The surface this nanobody covers on its target, a DUF2703 domain-containing protein, centres on a strand flanked by loops and helices, with nonpolar side chains lying beside charged ones.

Target sequence: MQISFLYFEGCPNSDSALKLLKEVLSEKNIKDDIDIIKIESQEDAYRYKFLGSPSIHINGKDIEKERRDDEPLYGCRVYKTIDGYSGIPSREMILYAINEALIQ

Starting nanobody: QVQLVESGGGLVQSGDSLRLSCTASGRTFGLNIMGWYRQAPGKRRELVADIDDDGDTNYADSVKGRFTISRDNTKDTVYLQMNSLKPEDTAVYYCNAEFLRQRVMYWGKGTQVTVSS

Co-folded model of the target and the binder:
Amino acid sequence: MQISFLYFEGCPNSDSALKLLKEVLSEKNIKDDIDIIKIESQEDAYRYKFLGSPSIHINGKDIEKERRDDEPLYGCRVYKTIDGYSGIPSREMILYAINEALIQ
Amino acid sequence: QVQLVESGGGLVQSGDSLRLSCTASGRTFGLNIMGWYRQAPGKRRELVADIDDDGDTNYADSVKGRFTISRDNTKDTVYLQMNSLKPEDTAVYYCNAEFLRQRVMYWGKGTQVTVSS
């Protein structure tokens, strides 16, 4: 599967989110490399369909299925998790997207 | 996109006052929450105070009674009046703007506040 990690250097949390992604991939025995993409402008955000930092794409799709048609934004992302708002995705969001990719 | 520009930081003595300001510019329609966070070396960035578009405020316990947040919605500007400053208030202060419907926030580059004893 194609795995991309997209970030904007002006936002916190990218290190924590990347660490979580690596942990989940390891637990699922996914050996595919992570493509690290630095977003540097609103134009980049449009080009990569970036919804704010950090973002994770699997097979070109944002892990948050409900937001795949949302306007790309050059800013810091807010995730709505079962535990409230967070600056990183939940483990469950990453797992759901991996499982979706495995059944395709 | 939104840009945040902070001003008002500096070096002061214990007991002094400082006033920070931050102006949001760009696509500011729908701006919900503006606020101030601070980060001392080796520590996590922590909320100092925030204020929503209805004027409702929140403060960290450590600054209650000493700091006052206010907002001018016509200028998309937030202010932090910092009275009775202490050395433990020394940090980089960051402006934050949150757009809840778009699920995005923006940060300023930060302004240094240093309180000598």
């Amino acid at each position: 599967m194609q795995i991309s990690f997209l970030y904007f250097e002006g936002c916190p949390n990218s290190d924590s989110a990347l660490k979580l992604l690596k942990e989940v991939l390891s637990e699922k025995n996914i050996k595919d490399d992570i493509d690290i993409i630095k977003i540097e402008s609103q134009e980049d955000a449009y080009r990569y369909k970036f919804l704010g930092s950090p973002s994770i794409h699997i097979n070109g799709k944002d892990i948050e299925k409900e937001r795949r048609d949302d306007e790309p934004l050059y800013g810091c992302r807010v995730y709505k998790t079962i535990d409230g708002y967070s600056g990183i995705p939940s483990r469950e969001m990453i797992l759901y997207a991996i499982n979706e990719a495995l059944i395709q | 996109q939104v840009q945040l520009v902070e001003s008002g930081g500096g070096l002061v003595q214990s007991g002094d006052s400082l006033r920070l300001s931050c102006t949001a510019s760009g696509r500011t329609f729908g701006l919900n929450i503006m606020g101030w966070y601070r980060q001392a070396p080796g520590k996590r960035r922590e909320l100092v105070a925030d204020i929503d578009d209805d004027g409702d405020t929140n403060y960290a316990d450590s600054v209650k009674g000493r700091f006052t947040i206010s907002r001018d919605n016509t200028k998309d500007t937030v202010y932090l009046q910092m009275n009775s400053l202490k050395p433990e208030d020394t940090a980089v202060y960051y402006c934050n703007a949150e757009f809840l419907r778009q699920r995005v926030m923006y940060w300023g580059k930060g302004t240094q506040v240093t309180v000598s004893s």

Nothing here is measured: every structure and every effect on binding is computed. Residues are numbered sequentially along each chain, not by an antibody scheme, and belong to the binder unless assigned to the target.

At the start, CDR3 lies along the strand, with backbone hydrogen bonds from R103 to target V78 and from M105 to target C76. R103 also forms a salt bridge with target E64. V104 rests against target L73, G75 and C76, and framework W107 against target P12 and C76. Each candidate is made from, and compared with, the best design so far, called the reference.

Is the effect of F29P with V104I on affinity positive, negative, or null?

Prediction: Positive, and this candidate becomes the reference. Isoleucine brings an extra carbon to the same target residues that valine meets, L73, G75 and C76. Position 29, in CDR1, has no lasting contact before or after. The contacts do not reveal which change helps.

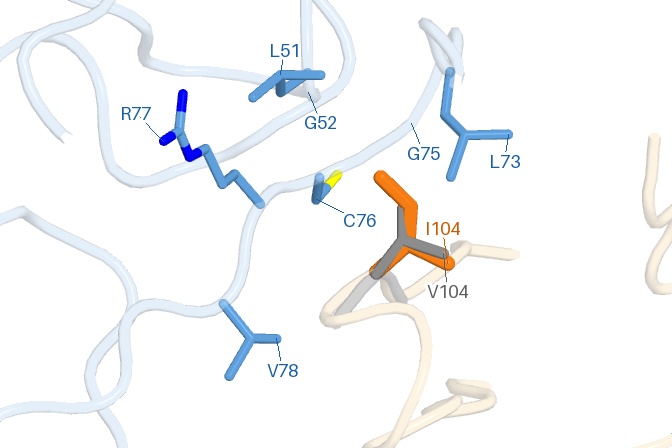
V104I, with the old side chain in gray, the new one in orange, and target residues including L73, G75 and C76 in blue. Only one of the repeated predictions is pictured each time, with dashes for its possible hydrogen bonds; the discussion ignores those that don't recur across predictions.

What do I104M and Y106D do to affinity for the target?

Prediction: They leave it about the same, and the reference stays. M104 only grazes target L73, C76 and V78, and D106 gives up the tyrosine's contact with target G75. Framework gains may compensate: R44 hydrogen-bonds to target S16, and R45 meets target P12.

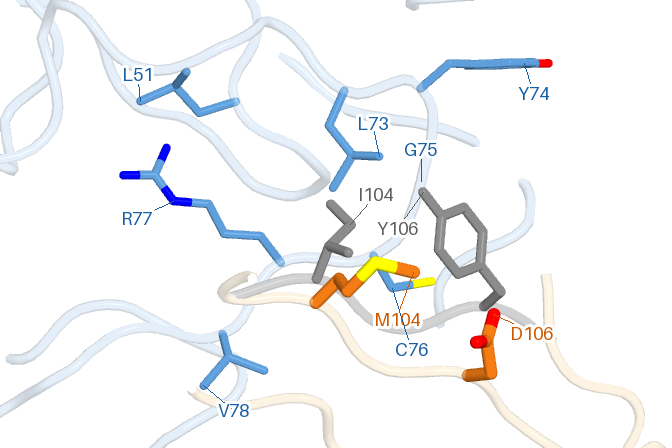
I104M and Y106D beside target L73, G75, C76 and V78.

Is D56N bad news for binding?

Prediction: No, it is neutral news, and the change is not kept. This CDR2 position does not engage the target as aspartate or asparagine, which probably explains why removing its charge matters little.

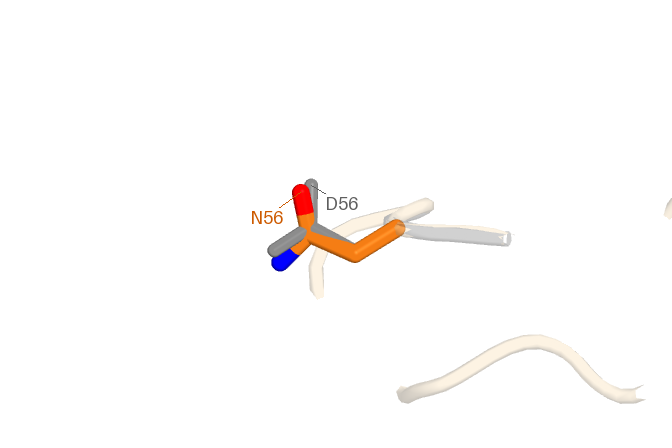
D56N, with the old binder laid onto the new pose and no target residue near enough to draw.

Is the effect of R103G on affinity positive, negative, or null?

Prediction: Strongly negative. In the reference, R103 lies against target R67, V78 and K80 and pairs with target E64. With glycine, the model finds no reliable placement for the binder. Losing the side chain probably both uncovers this patch and loosens the backbone that bonds to target V78.

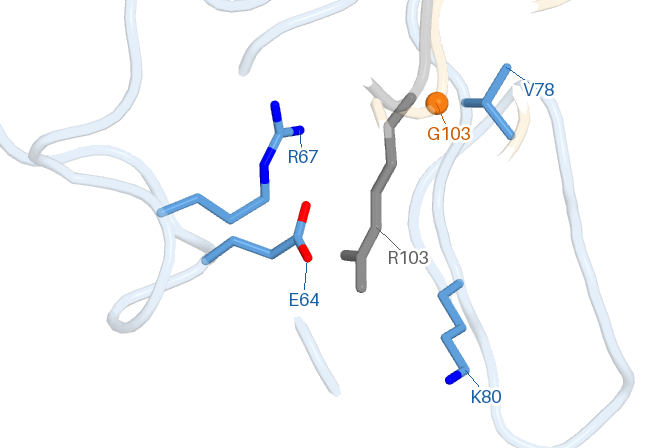
R103G laid onto the reference pose, with target E64, R67, V78 and K80.

What do D53E and I104V do to affinity?

Prediction: They reduce it. Position 53, in CDR2, makes no stable contact either way. V104 keeps target L73 and G75 but loses target C76, while R103 is no longer close to the like charge of target K80. The smaller side chain may cost useful contact, though the two changes are not separated.

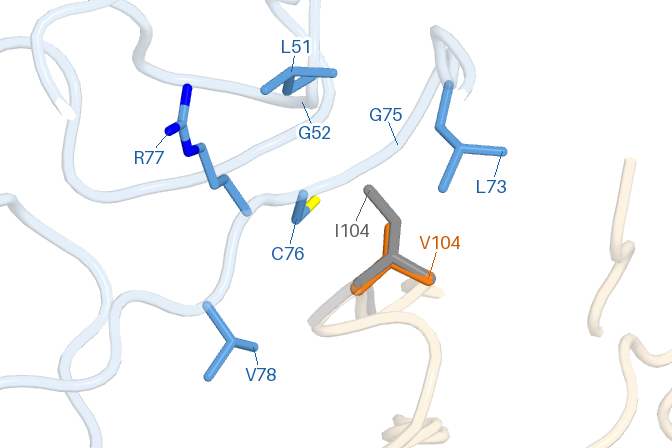
I104V beside target L73, G75 and C76.

Is R103E with Y106I bad news for binding?

Prediction: Yes, binding suffers badly. No dependable complex emerges, so the new contacts are unknown. Glutamate might seem suited to target R67 and K80, but it could also repel target E64, the arginine's former partner. Replacing Y106, which touches target G75, may contribute.

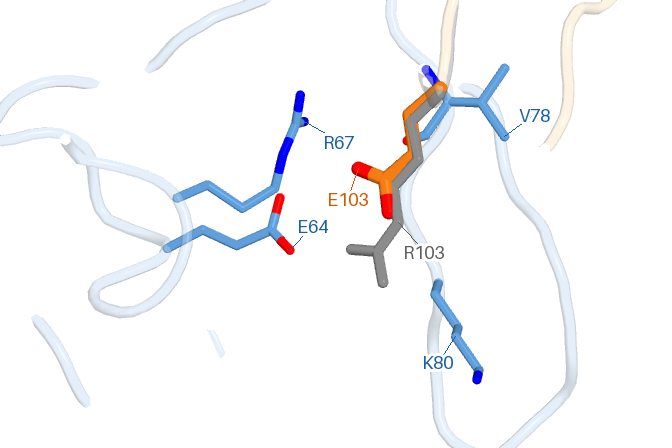
R103E laid onto the reference pose, near target E64, R67 and K80.

Is the combined effect of E98L and R103K positive, negative, or null?

Prediction: Essentially null, so neither is kept. In CDR3, L98 touches target V78 as glutamate does. K103 retains the backbone bond to target V78 and the contact with target R67, but not the salt bridge or the contact with target K80. Arginine appears replaceable, although one change could be offsetting the other.

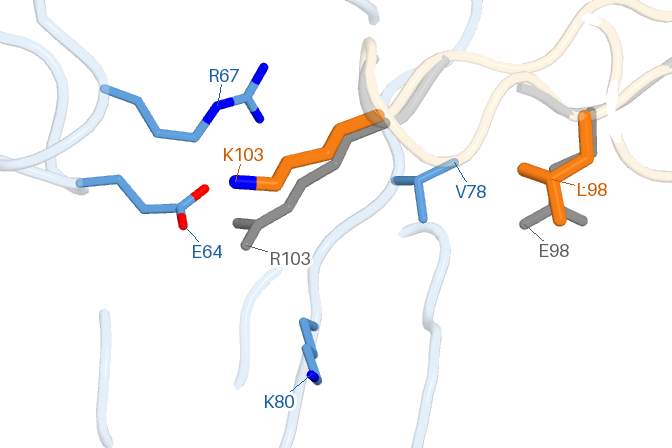
R103K and E98L with target E64, R67, V78 and K80.

What happens to affinity with P29L and I104V?

Prediction: It falls. Position 29 still has no lasting contact, and V104 meets the same target residues as isoleucine, L73, G75 and C76. The contacts leave the drop unexplained; proline's restraint on CDR1 or isoleucine's extra bulk could matter.

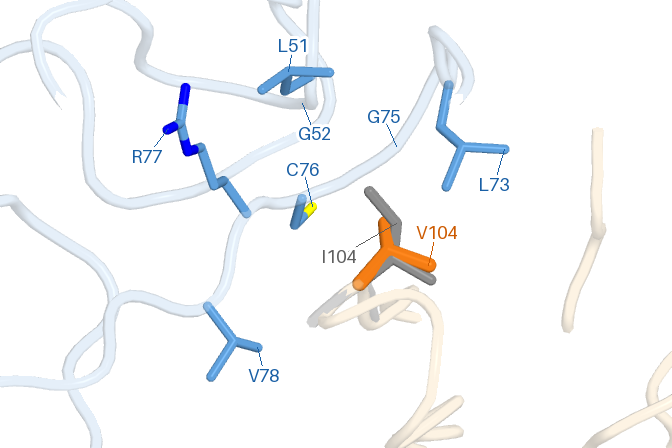
I104V with target L73, G75, C76 and their neighbours.

Is E98M bad news for binding?

Prediction: No, good news: binding rises, and this candidate becomes the reference. Glutamate touches only target V78, whereas methionine also reaches target Y85. A flexible, uncharged side chain plausibly suits these nonpolar surfaces better than a carboxylate. Elsewhere, I33 gains contact with target Y85 and R45 with target P12, while R103 loses its salt bridge.

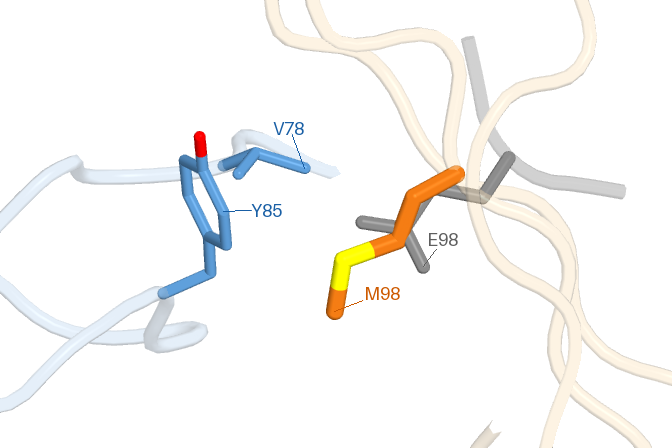
E98M beside target V78 and Y85.

Is the effect of I104Y with M105W positive, negative, or null?

Prediction: Strongly negative. W105 keeps methionine's contacts, spreads onto target R77, S86 and G87, and hydrogen-bonds to the backbone of target R77. R103 also regains its salt bridge. However, Y104 holds only target L73, and I33 loses target Y85. The contacts alone do not explain so large a drop, but two bulky rings may fit poorly along the strand.

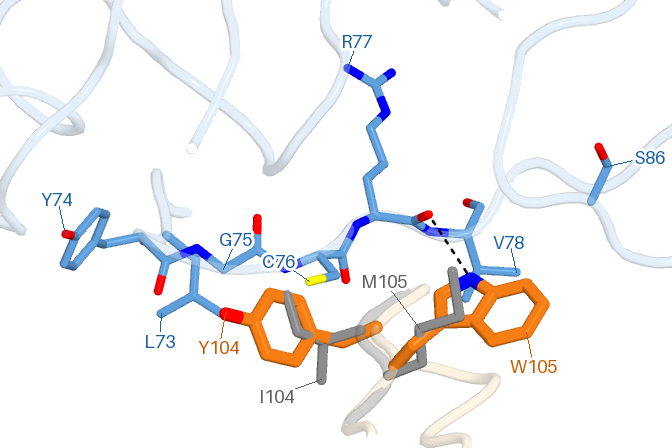
I104Y and M105W with target L73, C76, R77, V78 and S86.

What do L100I and R103I do to affinity?

Prediction: They reduce it sharply, and the binder's position becomes uncertain. In the reference, L100 in CDR3 leans on target Y85, and R103 on target R67 and K80. Isoleucine branches close to the backbone and may lack the shape or reach for these contacts, though neither change is tested alone.

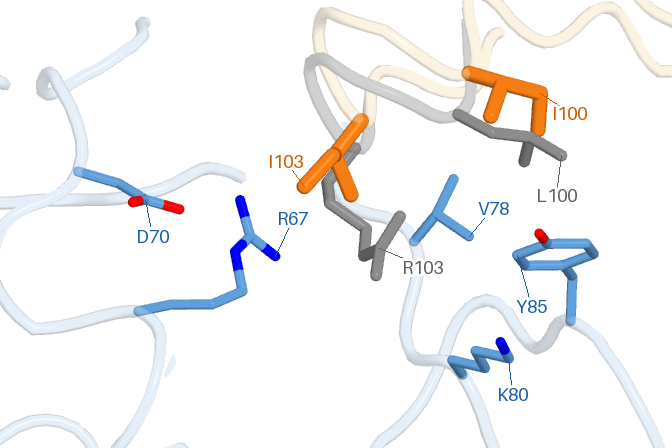
R103I and L100I with target R67, V78, K80 and Y85.

Is L100M with I104P bad news for binding?

Prediction: Yes, binding suffers greatly. The reference has L100 against target Y85 and I104 against target L73, G75 and C76, but the candidate cannot be placed reliably. Proline is a plausible cause, since it constrains the backbone between the residues that hydrogen-bond to the target strand. A cost from L100M remains possible.

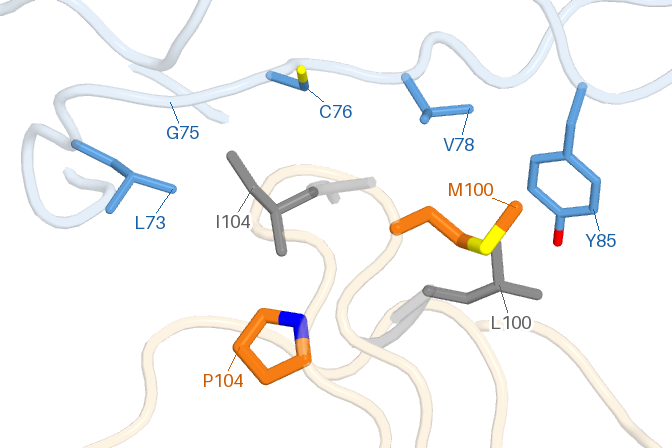
L100M and I104P with target L73, G75, C76 and Y85.

Is the effect of I104V alone positive, negative, or null?

Prediction: Positive, and valine returns in the new reference. It keeps target L73 while giving up target G75 and C76. Next door, R103 leaves target K80, recovers the salt bridge with target E64 and adds a hydrogen bond to the backbone of target V78, so the smaller residue may let the loop settle differently. The earlier candidates with I104V carry a second change and lack M98; either difference could explain their opposite outcome.

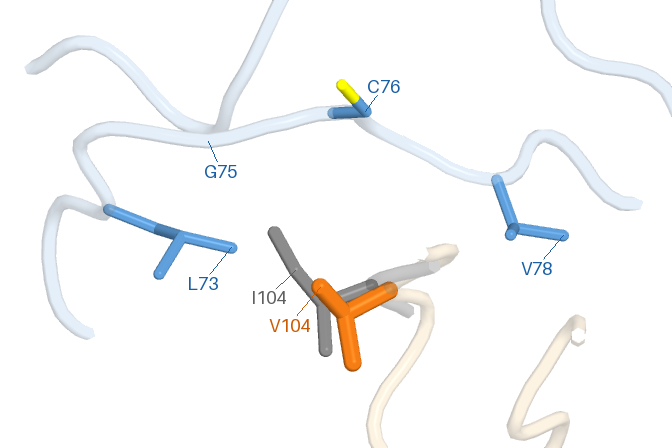
I104V beside target L73, G75, C76 and V78.

What does I33V do to affinity?

Prediction: It leaves it about the same, and I33 stays. In this reference, the CDR1 isoleucine only brushes target Y85. Valine loses that touch, and R44 loses a hydrogen bond to target S16, suggesting that neither contributes much here.

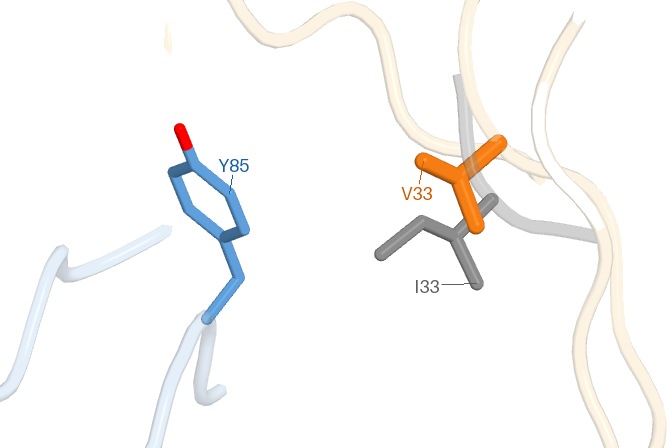
I33V near target Y85.

Is D53E with R103W bad news for binding?

Prediction: No, binding rises, and both changes enter the reference. W103 keeps the backbone pairing with target V78 and lies against target R67, V78 and K80. The salt bridge and the extra hydrogen bond go, but so does the positive charge beside target R67. A broad, neutral ring may suit the hydrocarbon stems of these basic target residues. Position 53 still has no stable contact, making tryptophan the likelier contributor, though it is not tested alone.

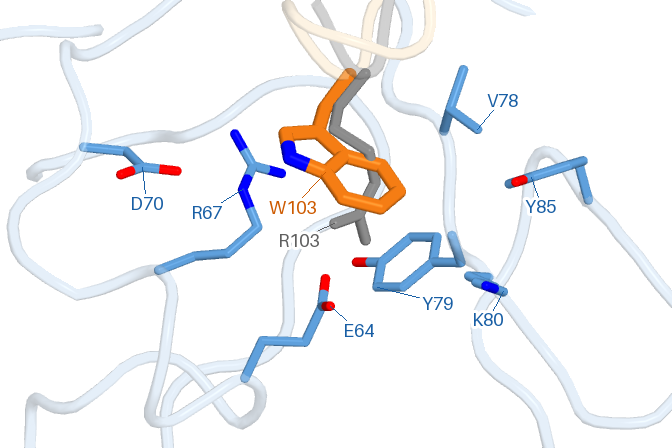
R103W among target E64, R67, V78 and K80.

Is the effect of I33S with L100I positive, negative, or null?

Prediction: Negative. Both I33 and L100 rest against target Y85 in the reference. I100 maintains contact, but the small, polar S33 does not. Thinner nonpolar cover on that ring is a reasonable explanation, though the altered branching at position 100 may also count.

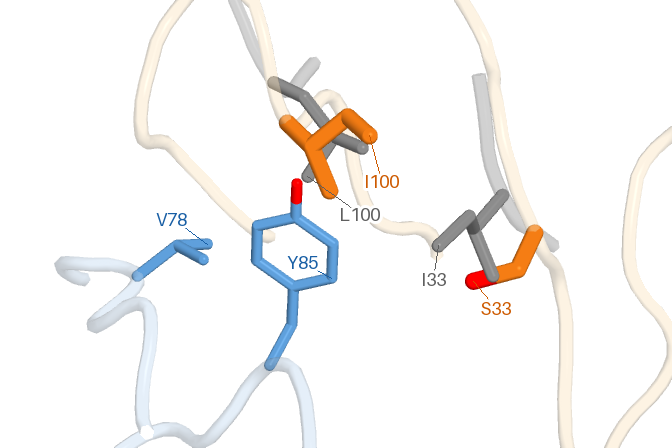
L100I and I33S with target V78 and Y85.

What does M98L do to affinity?

Prediction: It reduces it. Methionine sits against target V78 and Y85, while leucine only skims them. Both are nonpolar, so the difference probably lies in the reach and flexibility of the unbranched chain.

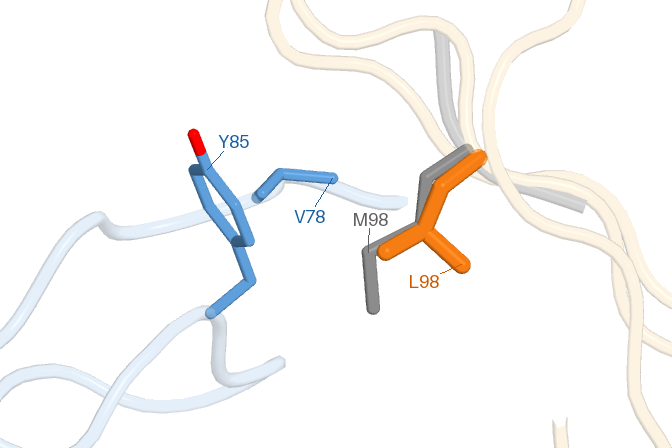
M98L beside target V78 and Y85.

Is W103Y with V104P bad news for binding?

Prediction: Yes, binding suffers severely, and the model settles on no convincing arrangement. Tyrosine offers less surface than tryptophan to target R67, V78 and K80. Proline, replacing the valine that touches target L73, may again disturb the backbone pairing. Their shares of the loss cannot be separated.

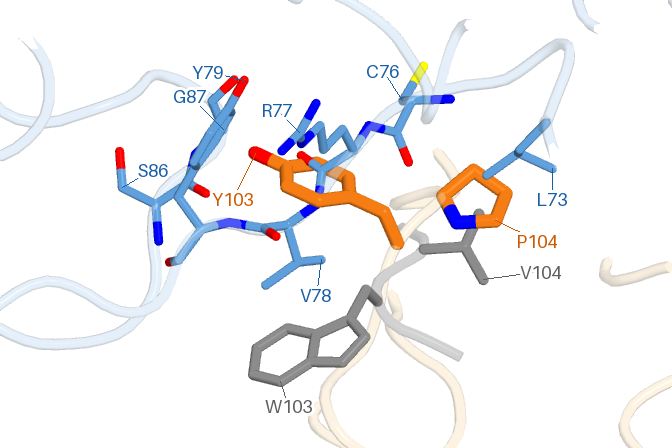
W103Y and V104P laid onto the reference pose, with target L73, C76, R77 and V78.

The best design overall carries F29P, D53E, E98M and R103W, with valine at 104 as at the start. It is predicted to bind far better than the starting nanobody, and its interface is modelled with confidence.

Final nanobody: QVQLVESGGGLVQSGDSLRLSCTASGRTPGLNIMGWYRQAPGKRRELVADIDEDGDTNYADSVKGRFTISRDNTKDTVYLQMNSLKPEDTAVYYCNAMFLRQWVMYWGKGTQVTVSS

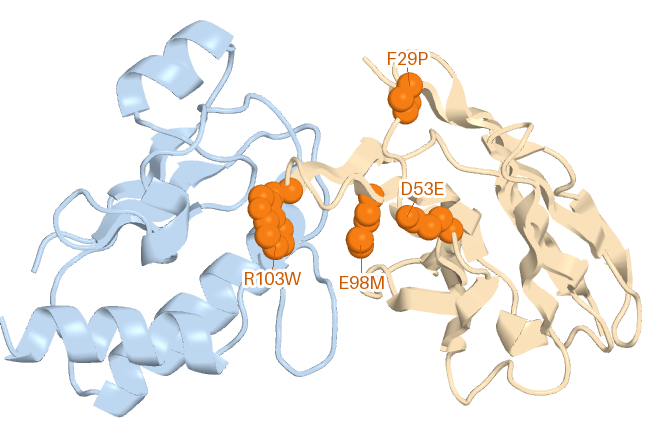
The whole final complex, with the target in pale blue, the binder in pale orange and the side chains that differ from the start as orange spheres.

For this target, the predictions favor a CDR3 that pairs its backbone with the target strand, from position 103 to target V78 and from 105 to target C76, and surrounds those bonds with nonpolar contact. At 103 they favor a long or broad side chain that reaches target R67. Tryptophan appears in the best design, arginine and lysine are workable, and a salt bridge with target E64 is optional. At 98 they prefer methionine, spanning target V78 and Y85, to glutamate or leucine. With M98 present, they prefer compact valine to isoleucine at 104, against target L73.

Around this core, I33 and L100 supply nonpolar cover for target Y85, and M105 lies against target C76, V78 and G87. Framework R45 and W107 meet target P12. P29 and E53 have no lasting target contact, and their individual value is unknown.

The predictions argue against glycine at 103. From paired changes only, they also discourage glutamate or isoleucine at 103, proline at 104, large rings at 104 and 105 together, and serine at 33 combined with isoleucine at 100.